# Nanobody interface with a Bacillaceae dienelactone hydrolase

Target, dienelactone hydrolase (possibly a single domain of the protein): MNNCEVQNTTILVIHEIYGINNHIKDICNNLKESGFTVICPNLLGKTENFCYEDENKAYRHFVDMIGFEFAADQIITLAKELRSSSSNFYILGFSIGATIAWLCSKYNRLFDGVIGFYGSRIRDYLEVIPQCETLLFFPMKEKSFDPDIIINKLNTKNMTQIIQVEGVHGFTDQSTPYYDQASSEYCYQEMFDFILKQNHKKRNKRKLNNQS

Starting nanobody (VHH): QVQLVESGGGSVQAGGSLRLSCAASGSVSSIADVGWFRQAPGKEREGVAALDKFLGSTYYANSVKGRFTVSLDNAKNTVYLQMNSLKPEDTALYYCAATTVSPGDALRPSEYEYWGQGTQVTVSA

Co-folded model of the target and the binder:
């Protein structure tokens, strides 16, 4: 990857209901190997890492003890502290983390881009109007809802790009039978292209301001 | 990326107190967690105390609970370990460590990316 375009780029990673497990650690390590600065806060606290078979318990814990809006407010506070030290600043979320990232997109001049993977609960926050470029990945099938319904509504929003791929919720997680290698690799390439494009636009804007 | 420098070690008699300092420099805004670890001769490195900057939570090994306190001075980018009621068993080389990806186990050394050189604490009977 292009070191110049990745240098001084920070990615704030927001984990799934299970906490910072091997899936999230692998994502963070891969991003660091690509040259990004990566920050991943633990939203769950102390010893609250859940196994995959505890999905319902993990989800109830998040909803009852934390909540999407409270988590988003905490993340915004952190992001304001991080913003001043980063030339390029992105938030990347998975599942509940994607919904949190979506909620964060409404804040002006905070992120250069918002990226979300299979944020199924974005459907509960369709009133959000993104204030930065936003890239959302959805699988073709979800257990609890038809993705086409929310995609149709999301496609009407400015600054919002939707990419739909083969697979189901969790298609990026190599630790599960839901992993889809082709879809996962395609989405990560689209994400890298998105970041490089936004970094290039920002760099060109700075050149124009300096010349005037 | 992150540089950590410990200070404040030394010799003290049992029952005494010491305060260790860990000054962080470089990409300090990216630090998610800071931990204190120790290693006595012939033993494995073990977690002593840790601080989660995002949640503000602190974590302590059972052997130091009630005696040691970890704290953060954001203005100085410095983490402290206040060690009270010191025992000869606390004699060790003490390390400061930091990571940008918050650990699931705050006291596990393998979860930390950046390490200081260590400062010696010696507690005599």
């Amino acid at each position: 990857m292009n070191n110049c375009e990745v240098q001084n780029t920070t990615i704030l990673v927001i984990h799934e209901i299970y906490g910072i497990n091997n899936h999230i650690k692998d994502i963070c390590n891969n991003l660091k190997e690509s040259g990004f600065t990566v920050i991943c806060p633990n939203l769950l606290g102390k010893t609250e890492n859940f196994c995959y078979e505890d999905e319902n318990k993990a989800y109830r814990h998040f909803v009852d003890m934390i909540g999407f809006e409270f988590a988003a407010d905490q993340i915004i506070t952190l992001a304001k502290e991080l913003r001043s030290s980063s030339s390029n600043f992105y938030i990347l979320g998975f599942s509940i983390g994607a919904t949190i990232a979506w909620l964060c997109s409404k804040y002006n001049r905070l992120f250069d881009g918002v990226i979300g993977f299979y944020g199924s609960r974005i459907r509960d926050y369709l009133e959000v109007i993104p204030q930065c470029e936003t890239l959302l990945f959805f699988p073709m099938k979800e257990k609890s809802f038809d993705p086409d319904i929310i995609i149709n509504k999301l496609n009407t929003k400015n600054m919002t790009q939707i990419i739909q791929v083969e697979g189901v919720h969790g298609f990026t997680d190599q630790s599960t039978p839901y992993y889809d290698q082709a879809s996962s690799e395609y989405c990560y390439q689209e994400m890298f292209d998105f970041i490089l494009k936004q970094n290039h636009k920002k760099r060109n804007k700075r050149k124009l301001n300096n010349q005037s | 990326q992150v540089q950590l420098v410990e200070s404040g070690g030394g010799s003290v008699q049992a029952g005494g107190s010491l305060r260790l300092s860990c000054a962080a420099s470089g990409s300090v805004s990216s630090i998610a967690d800071v931990g204190w670890f120790r290693q006595a001769p012939g033993k494995e490195r073990e977690g002593v105390a840790a601080l989660d900057k995002f949640l503000g939570s602190t974590y302590y090994a059972n052997s130091v609970k009630g005696r040691f306190t970890v704290s953060l001075d954001n203005a100085k980018n410095t983490v402290y370990l206040q060690m009270n009621s010191l025992k000869p068993e606390d004699t060790a080389l003490y390390y400061c460590a930091a990571t940008t990806v918050s650990p699931g186990d705050a006291l596990r050394p393998s979860e930390y990316e950046y390490w200081g050189q260590g400062t010696q604490v010696t507690v005599s009977a």

The site centres on a target strand, Thr37 to Ile39, and the loop that continues from it through Cys40, Pro41, Asn42 and Leu43. Helices flank it, contributing Lys25, Cys28 and Lys32 on one side and Gln74, Ile75 and Leu78 on the other. In the starting design, the binder's CDR3 pairs with the target backbone at Cys40 and reaches the lysines, CDR2 meets the surface around target Pro41 and Leu78, and CDR1 rests against target Ile39.

Numbering is sequential along each chain, without an antibody scheme. The structures and binding effects described here may be plausible, but all are computed and none is measured.

## The Lys25 flank and the central loop

The first variant carries Glu111Ser in CDR3, where the glutamate forms a salt bridge with target Lys25. The mutation is predicted to weaken binding greatly. Ser111 makes no lasting contact with the target, and binder Ser30 also loses its contact with target Ile39. A short, neutral side chain probably lacks both the reach and the charge to hold the lysine, and Glu111 stays.

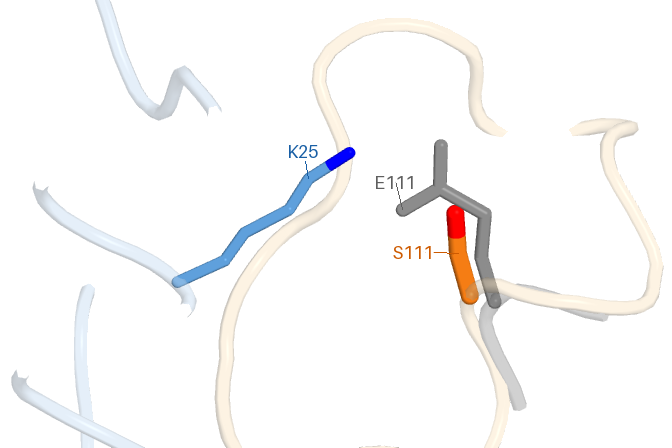
Glu111Ser beside target Lys25, with the old side chain in gray, the new one in orange and target residues in blue. Only one of the repeated predictions is pictured each time, with dashes for its possible hydrogen bonds; the text follows the consensus of the predictions, so the two can differ.

Ser102Trp changes a CDR3 serine that forms a backbone-to-backbone hydrogen bond with target Cys40 and lies against Pro41 and Asn42. Predicted affinity falls sharply, so the serine is retained. The variant cannot be placed reliably on the target, which leaves its contacts unknown. One likely explanation is that an indole ring does not fit where the backbones approach so closely.

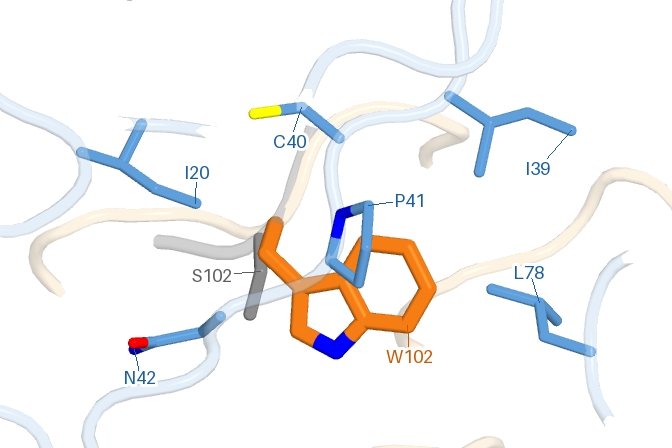
Ser102Trp with target Ile20, Ile39, Cys40, Pro41, Asn42 and Leu78.

## The Leu78 patch and the strand edge

In CDR2, Phe54Tyr adds a hydroxyl to a ring nestled among target Pro41, Leu43, Gln74, Ile75 and Leu78. This is expected to reduce affinity substantially and is not kept. Tyr54 touches target Ile39 and Leu78. Binder Pro103 gains a backbone hydrogen bond to target Asn42, but binder Ser30 leaves Ile39, and binder Thr100 loses its bonds to the target backbone at Val38 and Cys40. The largely nonpolar patch seems to accommodate the hydroxyl poorly, with effects that spread to the other loops.

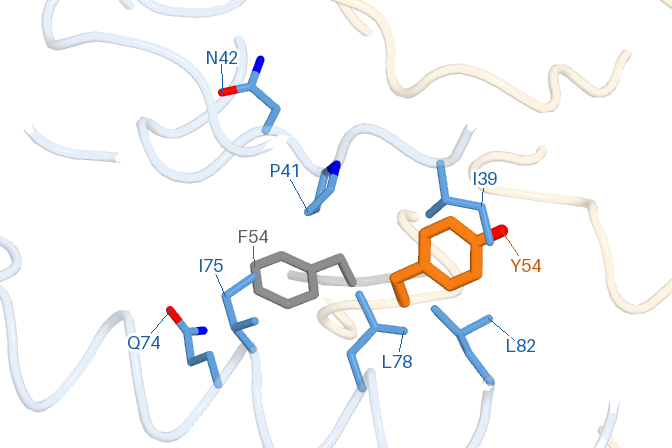
Phe54Tyr among target Ile39, Pro41, Gln74, Ile75 and Leu78.

Thr100Val swaps a hydroxyl for a methyl group in CDR3. The threonine hydrogen-bonds to target Lys32 and the backbone of Val38, while its own backbone pairs with that of target Cys40. The swap is predicted to diminish binding severely. No dependable bound structure emerges. Because valine is nearly the same shape as threonine, the missing hydroxyl is the likely cause, and Thr100 remains.

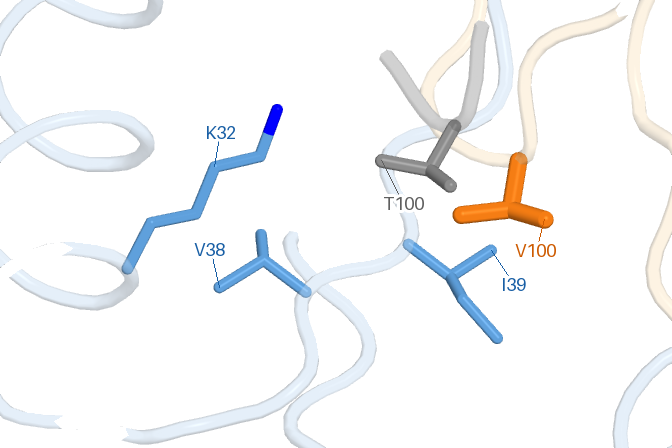
Thr100Val next to target Lys32, Val38 and Ile39.

## Around target Cys40

The CDR1 mutation Ala32Ser alters a residue that only grazes target Cys40. Predicted affinity is essentially unchanged, and the starting sequence is still the best design so far. Ser32 has no persistent target contact, which suggests that little is lost and that the added hydroxyl finds no partner.

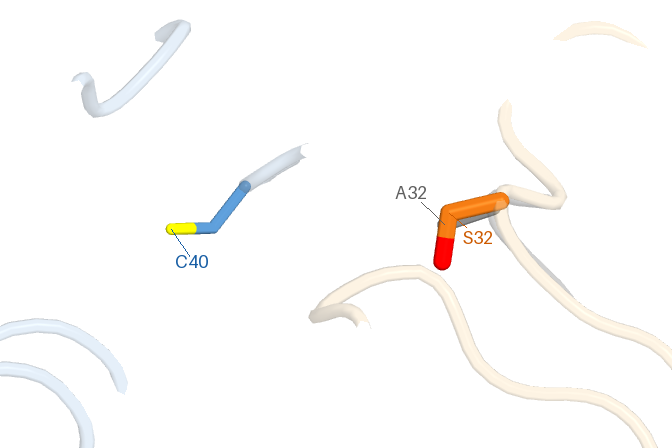
Ala32Ser near target Cys40.

Ser102Ile puts a branched, nonpolar side chain in place of the serine that contacts target Cys40, Pro41 and Asn42. It is predicted to weaken binding drastically and is dropped. The nanobody has no well-defined position on the target. Isoleucine is smaller than tryptophan, but branching next to the backbone may still crowd the pairing with Cys40.

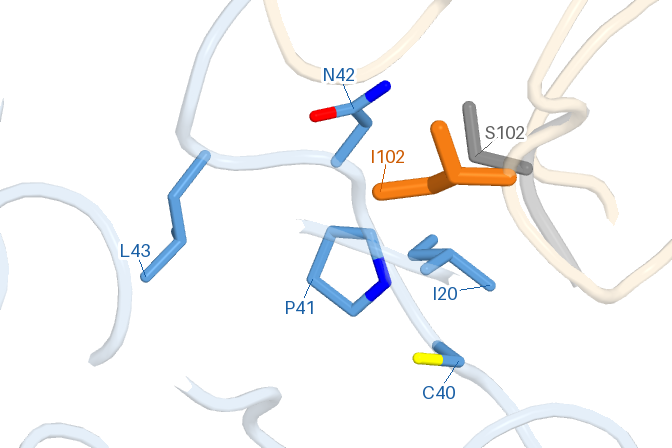
Ser102Ile laid onto the earlier design's pose, with target Ile20, Cys40, Pro41, Asn42 and Leu43.

## The Glu81 rim and the Pro41 surface

Ser29Lys lies in CDR1, where the serine lightly brushes target Leu82 and Ser85. The mutation is predicted to boost binding, making this variant the best design so far. Lys29 has only glancing contact with target Glu81 and Leu82, and binder Arg108 now sits near the like-charged target Lys25, which would ordinarily be unfavorable. Attraction between Lys29 and Glu81 may help, but the contacts do not clearly explain the gain.

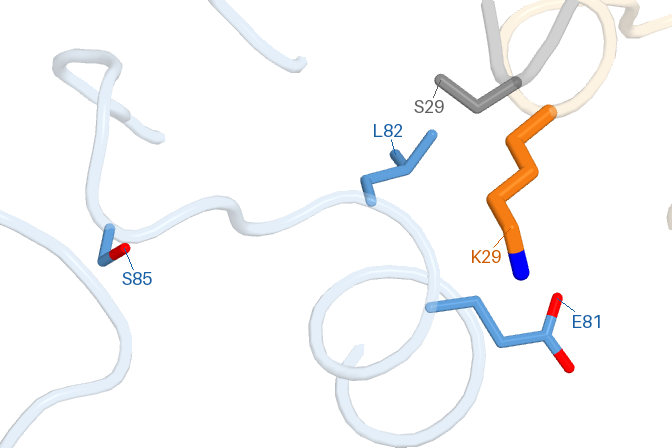
Ser29Lys with target Glu81, Leu82 and Ser85.

With Lys29 in place, the next variant repeats Ser102Trp. Here the serine hydrogen-bonds to target Lys46 in addition to its contacts with Cys40, Pro41 and Asn42. The mutation is again expected to reduce affinity greatly, and Ser102 stays. The binding arrangement is uncertain, consistent with a local shortage of space that a change in CDR1 would not relieve.

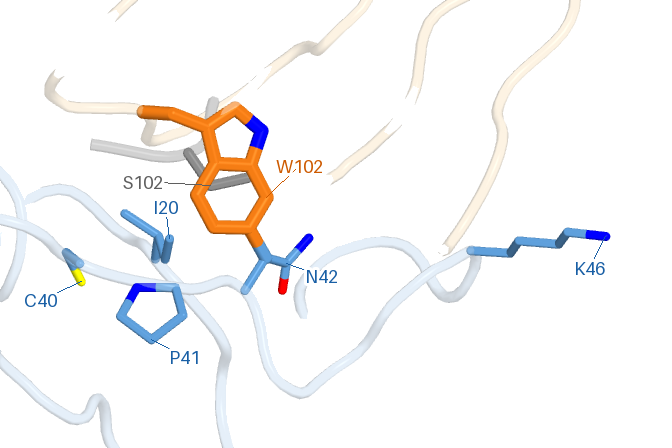
Ser102Trp alongside target Ile20, Cys40, Pro41, Asn42 and Lys46.

Phe54Met substitutes a flexible chain for the ring that contacts target Pro41, Leu43, Gln74, Ile75 and Leu78. Predicted affinity falls far below that of the best design so far. Met54 still reaches Pro41, Gln74 and Leu78 but misses Leu43 and Ile75. Binder Arg108 is no longer close to target Lys25, though any relief this brings is apparently too small to compensate. The patch seems to need the breadth of a ring as well as nonpolar character, so Phe54 is kept.

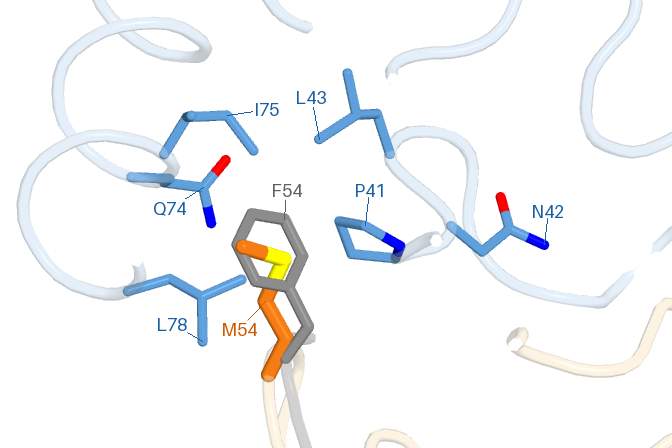
Phe54Met against target Pro41, Asn42, Leu43, Gln74, Ile75 and Leu78.

## Target loops at Ile20 and Asn42

Gly104Thr adds a side chain to a CDR3 residue whose backbone hydrogen-bonds to target Asn49. This is predicted to strengthen binding, and Thr104 joins Lys29 in the best design so far. In place of the Asn49 contact, the threonine hydrogen-bonds to target Lys25 and the backbone of Ile20. A hydroxyl can both donate and accept hydrogen bonds, which probably suits these polar partners.

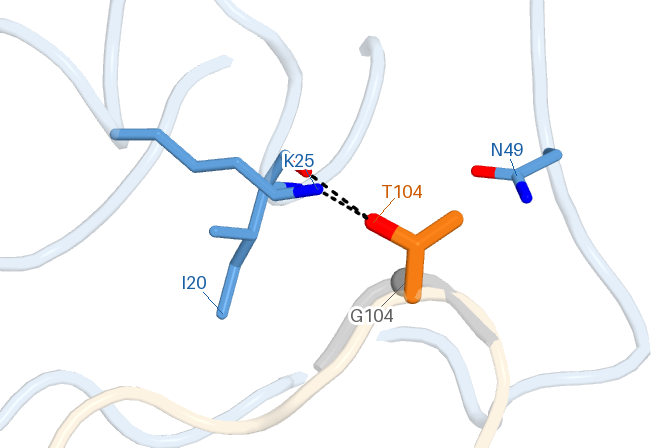
Gly104Thr with target Ile20, Lys25 and Asn49.

Phe54Asn brings a small amide to the position where the phenyl ring spans target Pro41, Leu43 and the helix bearing Leu78. The change is predicted to diminish binding greatly and is discarded. The complex is too uncertain for new contacts to be assigned. Asparagine presumably leaves much of the patch unfilled while setting polar atoms against hydrocarbon.

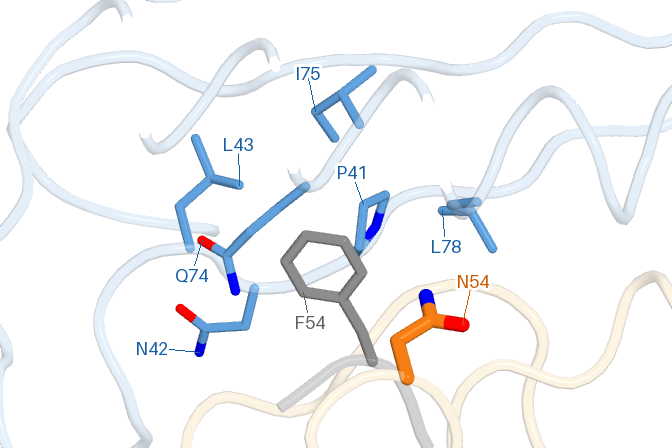
Phe54Asn overlaid on the earlier design's pose, with target Pro41, Leu43, Gln74, Ile75 and Leu78.

Ser102Leu replaces the serine that bonds to target Cys40 and Lys46 and rests on Pro41 and Asn42. Predicted affinity falls steeply, leaving the best design so far as it is. No reliable placement is found for this variant. Leucine branches farther from the backbone than isoleucine does, so the trouble probably lies in added bulk or the lost hydroxyl more than in the branch point.

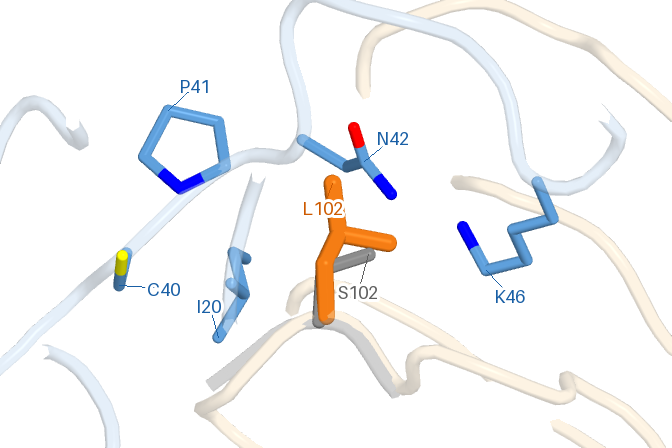
Ser102Leu superimposed on the earlier design's pose, near target Ile20, Cys40, Pro41, Asn42 and Lys46.

## Between target Ile39 and Leu78

Ala32Leu lengthens the CDR1 side chain that just reaches target Cys40. It is expected to enhance affinity, and Leu32 is carried forward with Lys29 and Thr104. The leucine settles against target Ile39, Cys40, Pro41 and Leu78. Binder Thr100 also gains contact with Ile39, while binder Ser102 loses its hydrogen bond to target Lys46. Leucine likely covers a nonpolar surface that alanine and serine are both too short to reach.

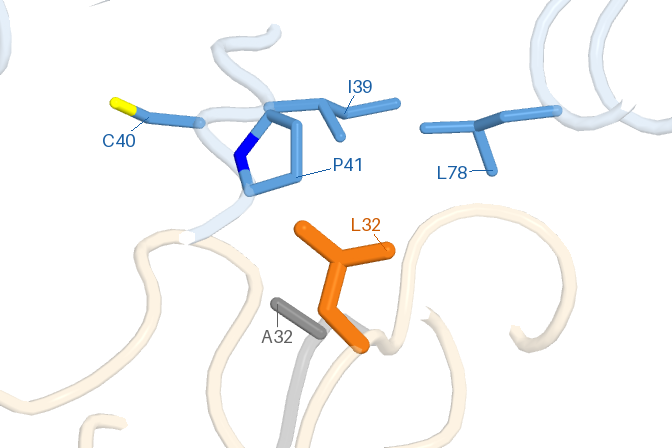
Ala32Leu among target Ile39, Cys40, Pro41 and Leu78.

Phe54Tyr is now made in this background, where the ring touches target Pro41, Asn42, Leu43, Gln74, Ile75 and Leu78. The mutation is predicted to weaken binding, though by less than it does in the starting design. Tyr54 keeps these contacts except Asn42, and binder Thr104 loses its hydrogen bond to target Lys25. The ring appears to fit, but the hydroxyl may be costly to bury or may nudge the binder out of position. Phe54 stays.

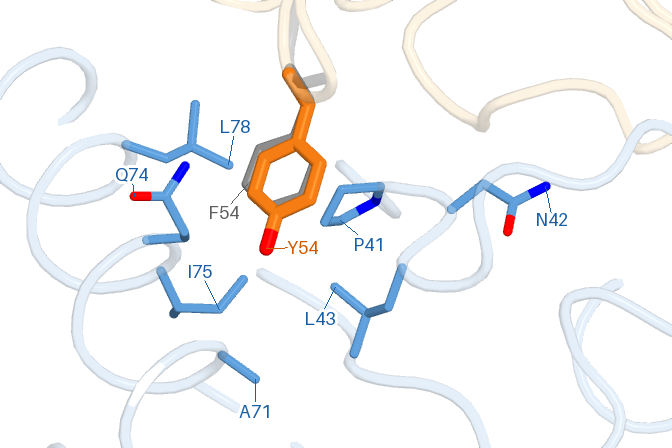
Phe54Tyr with target Pro41, Asn42, Leu43, Ala71, Gln74, Ile75 and Leu78.

## The helix rim and the central backbone pairing

Lys29Ile exchanges a charged CDR1 residue, in marginal contact with target Glu81 and Leu82, for a nonpolar one. Predicted affinity holds about level, so the best design so far keeps Lys29. Ile29 sits more firmly against both target residues. Closer packing may offset the loss of a loose charge attraction, and a positive charge does not appear essential here.

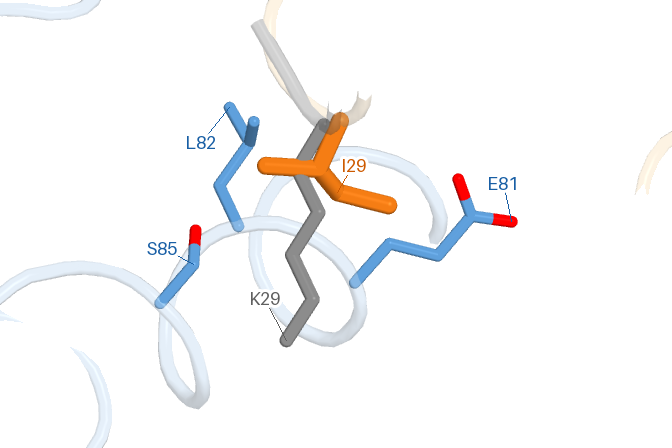
Lys29Ile beside target Glu81, Leu82 and Ser85.

Ser102Leu is repeated with Leu32 present. The serine still pairs with the backbone of target Cys40 and touches Pro41 and Asn42, but no longer bonds to Lys46. Leucine is predicted to diminish binding severely and is not adopted. Once more the bound structure is unresolved. With no Lys46 bond to lose, a poor fit beside the central loop is the likelier cause.

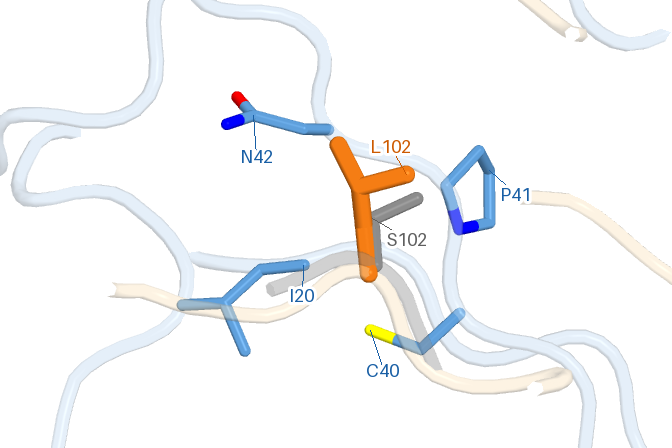
Ser102Leu with target Ile20, Cys40, Pro41 and Asn42.

## The whole interface

The best design overall combines Ser29Lys, Ala32Leu and Gly104Thr, which together are predicted to strengthen binding greatly over the starting nanobody.

Final sequence: QVQLVESGGGSVQAGGSLRLSCAASGSVKSILDVGWFRQAPGKEREGVAALDKFLGSTYYANSVKGRFTVSLDNAKNTVYLQMNSLKPEDTALYYCAATTVSPTDALRPSEYEYWGQGTQVTVSA

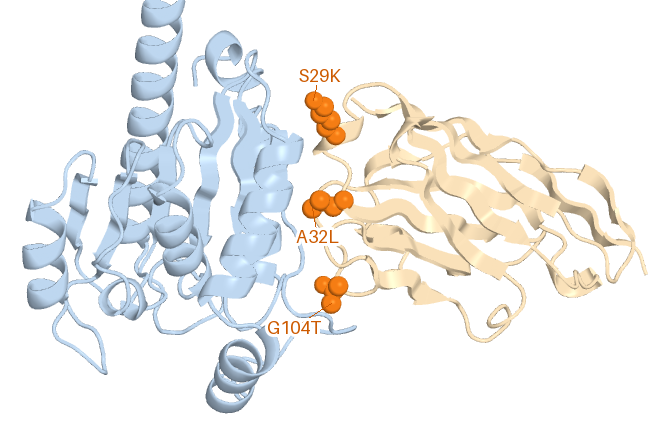
The final complex, with the target in pale blue, the binder in pale orange and the side chains that differ from the start as orange spheres.

At the centre of the site, the predictions favor a CDR3 that lies close along the target backbone. Binder Thr100 and Ser102 pair with target Cys40, and Val101 between them rests on target Cys28 and Cys40. Small hydroxyl-bearing residues are preferred at positions 100 and 102. Nearby, the target's lysines take polar or acidic partners: binder Thr104 and Glu111 for Lys25, and binder Glu113 for Lys32. The roles of Val101 and Glu113 rest on modelled contacts alone, since neither is mutated.

On the nonpolar surface around target Ile39, Pro41 and Leu78, the predictions favor a plain phenyl ring at binder position 54 and a leucine-sized hydrophobic side chain at 32, with binder Ser30 also touching Ile39. Position 29, at the rim, accepts lysine and isoleucine about equally. The binder changes that the predictions argue against are bulky nonpolar residues at 102, removal of the hydroxyl at 100, loss of the acidic side chain at 111, and tyrosine, methionine or asparagine at 54.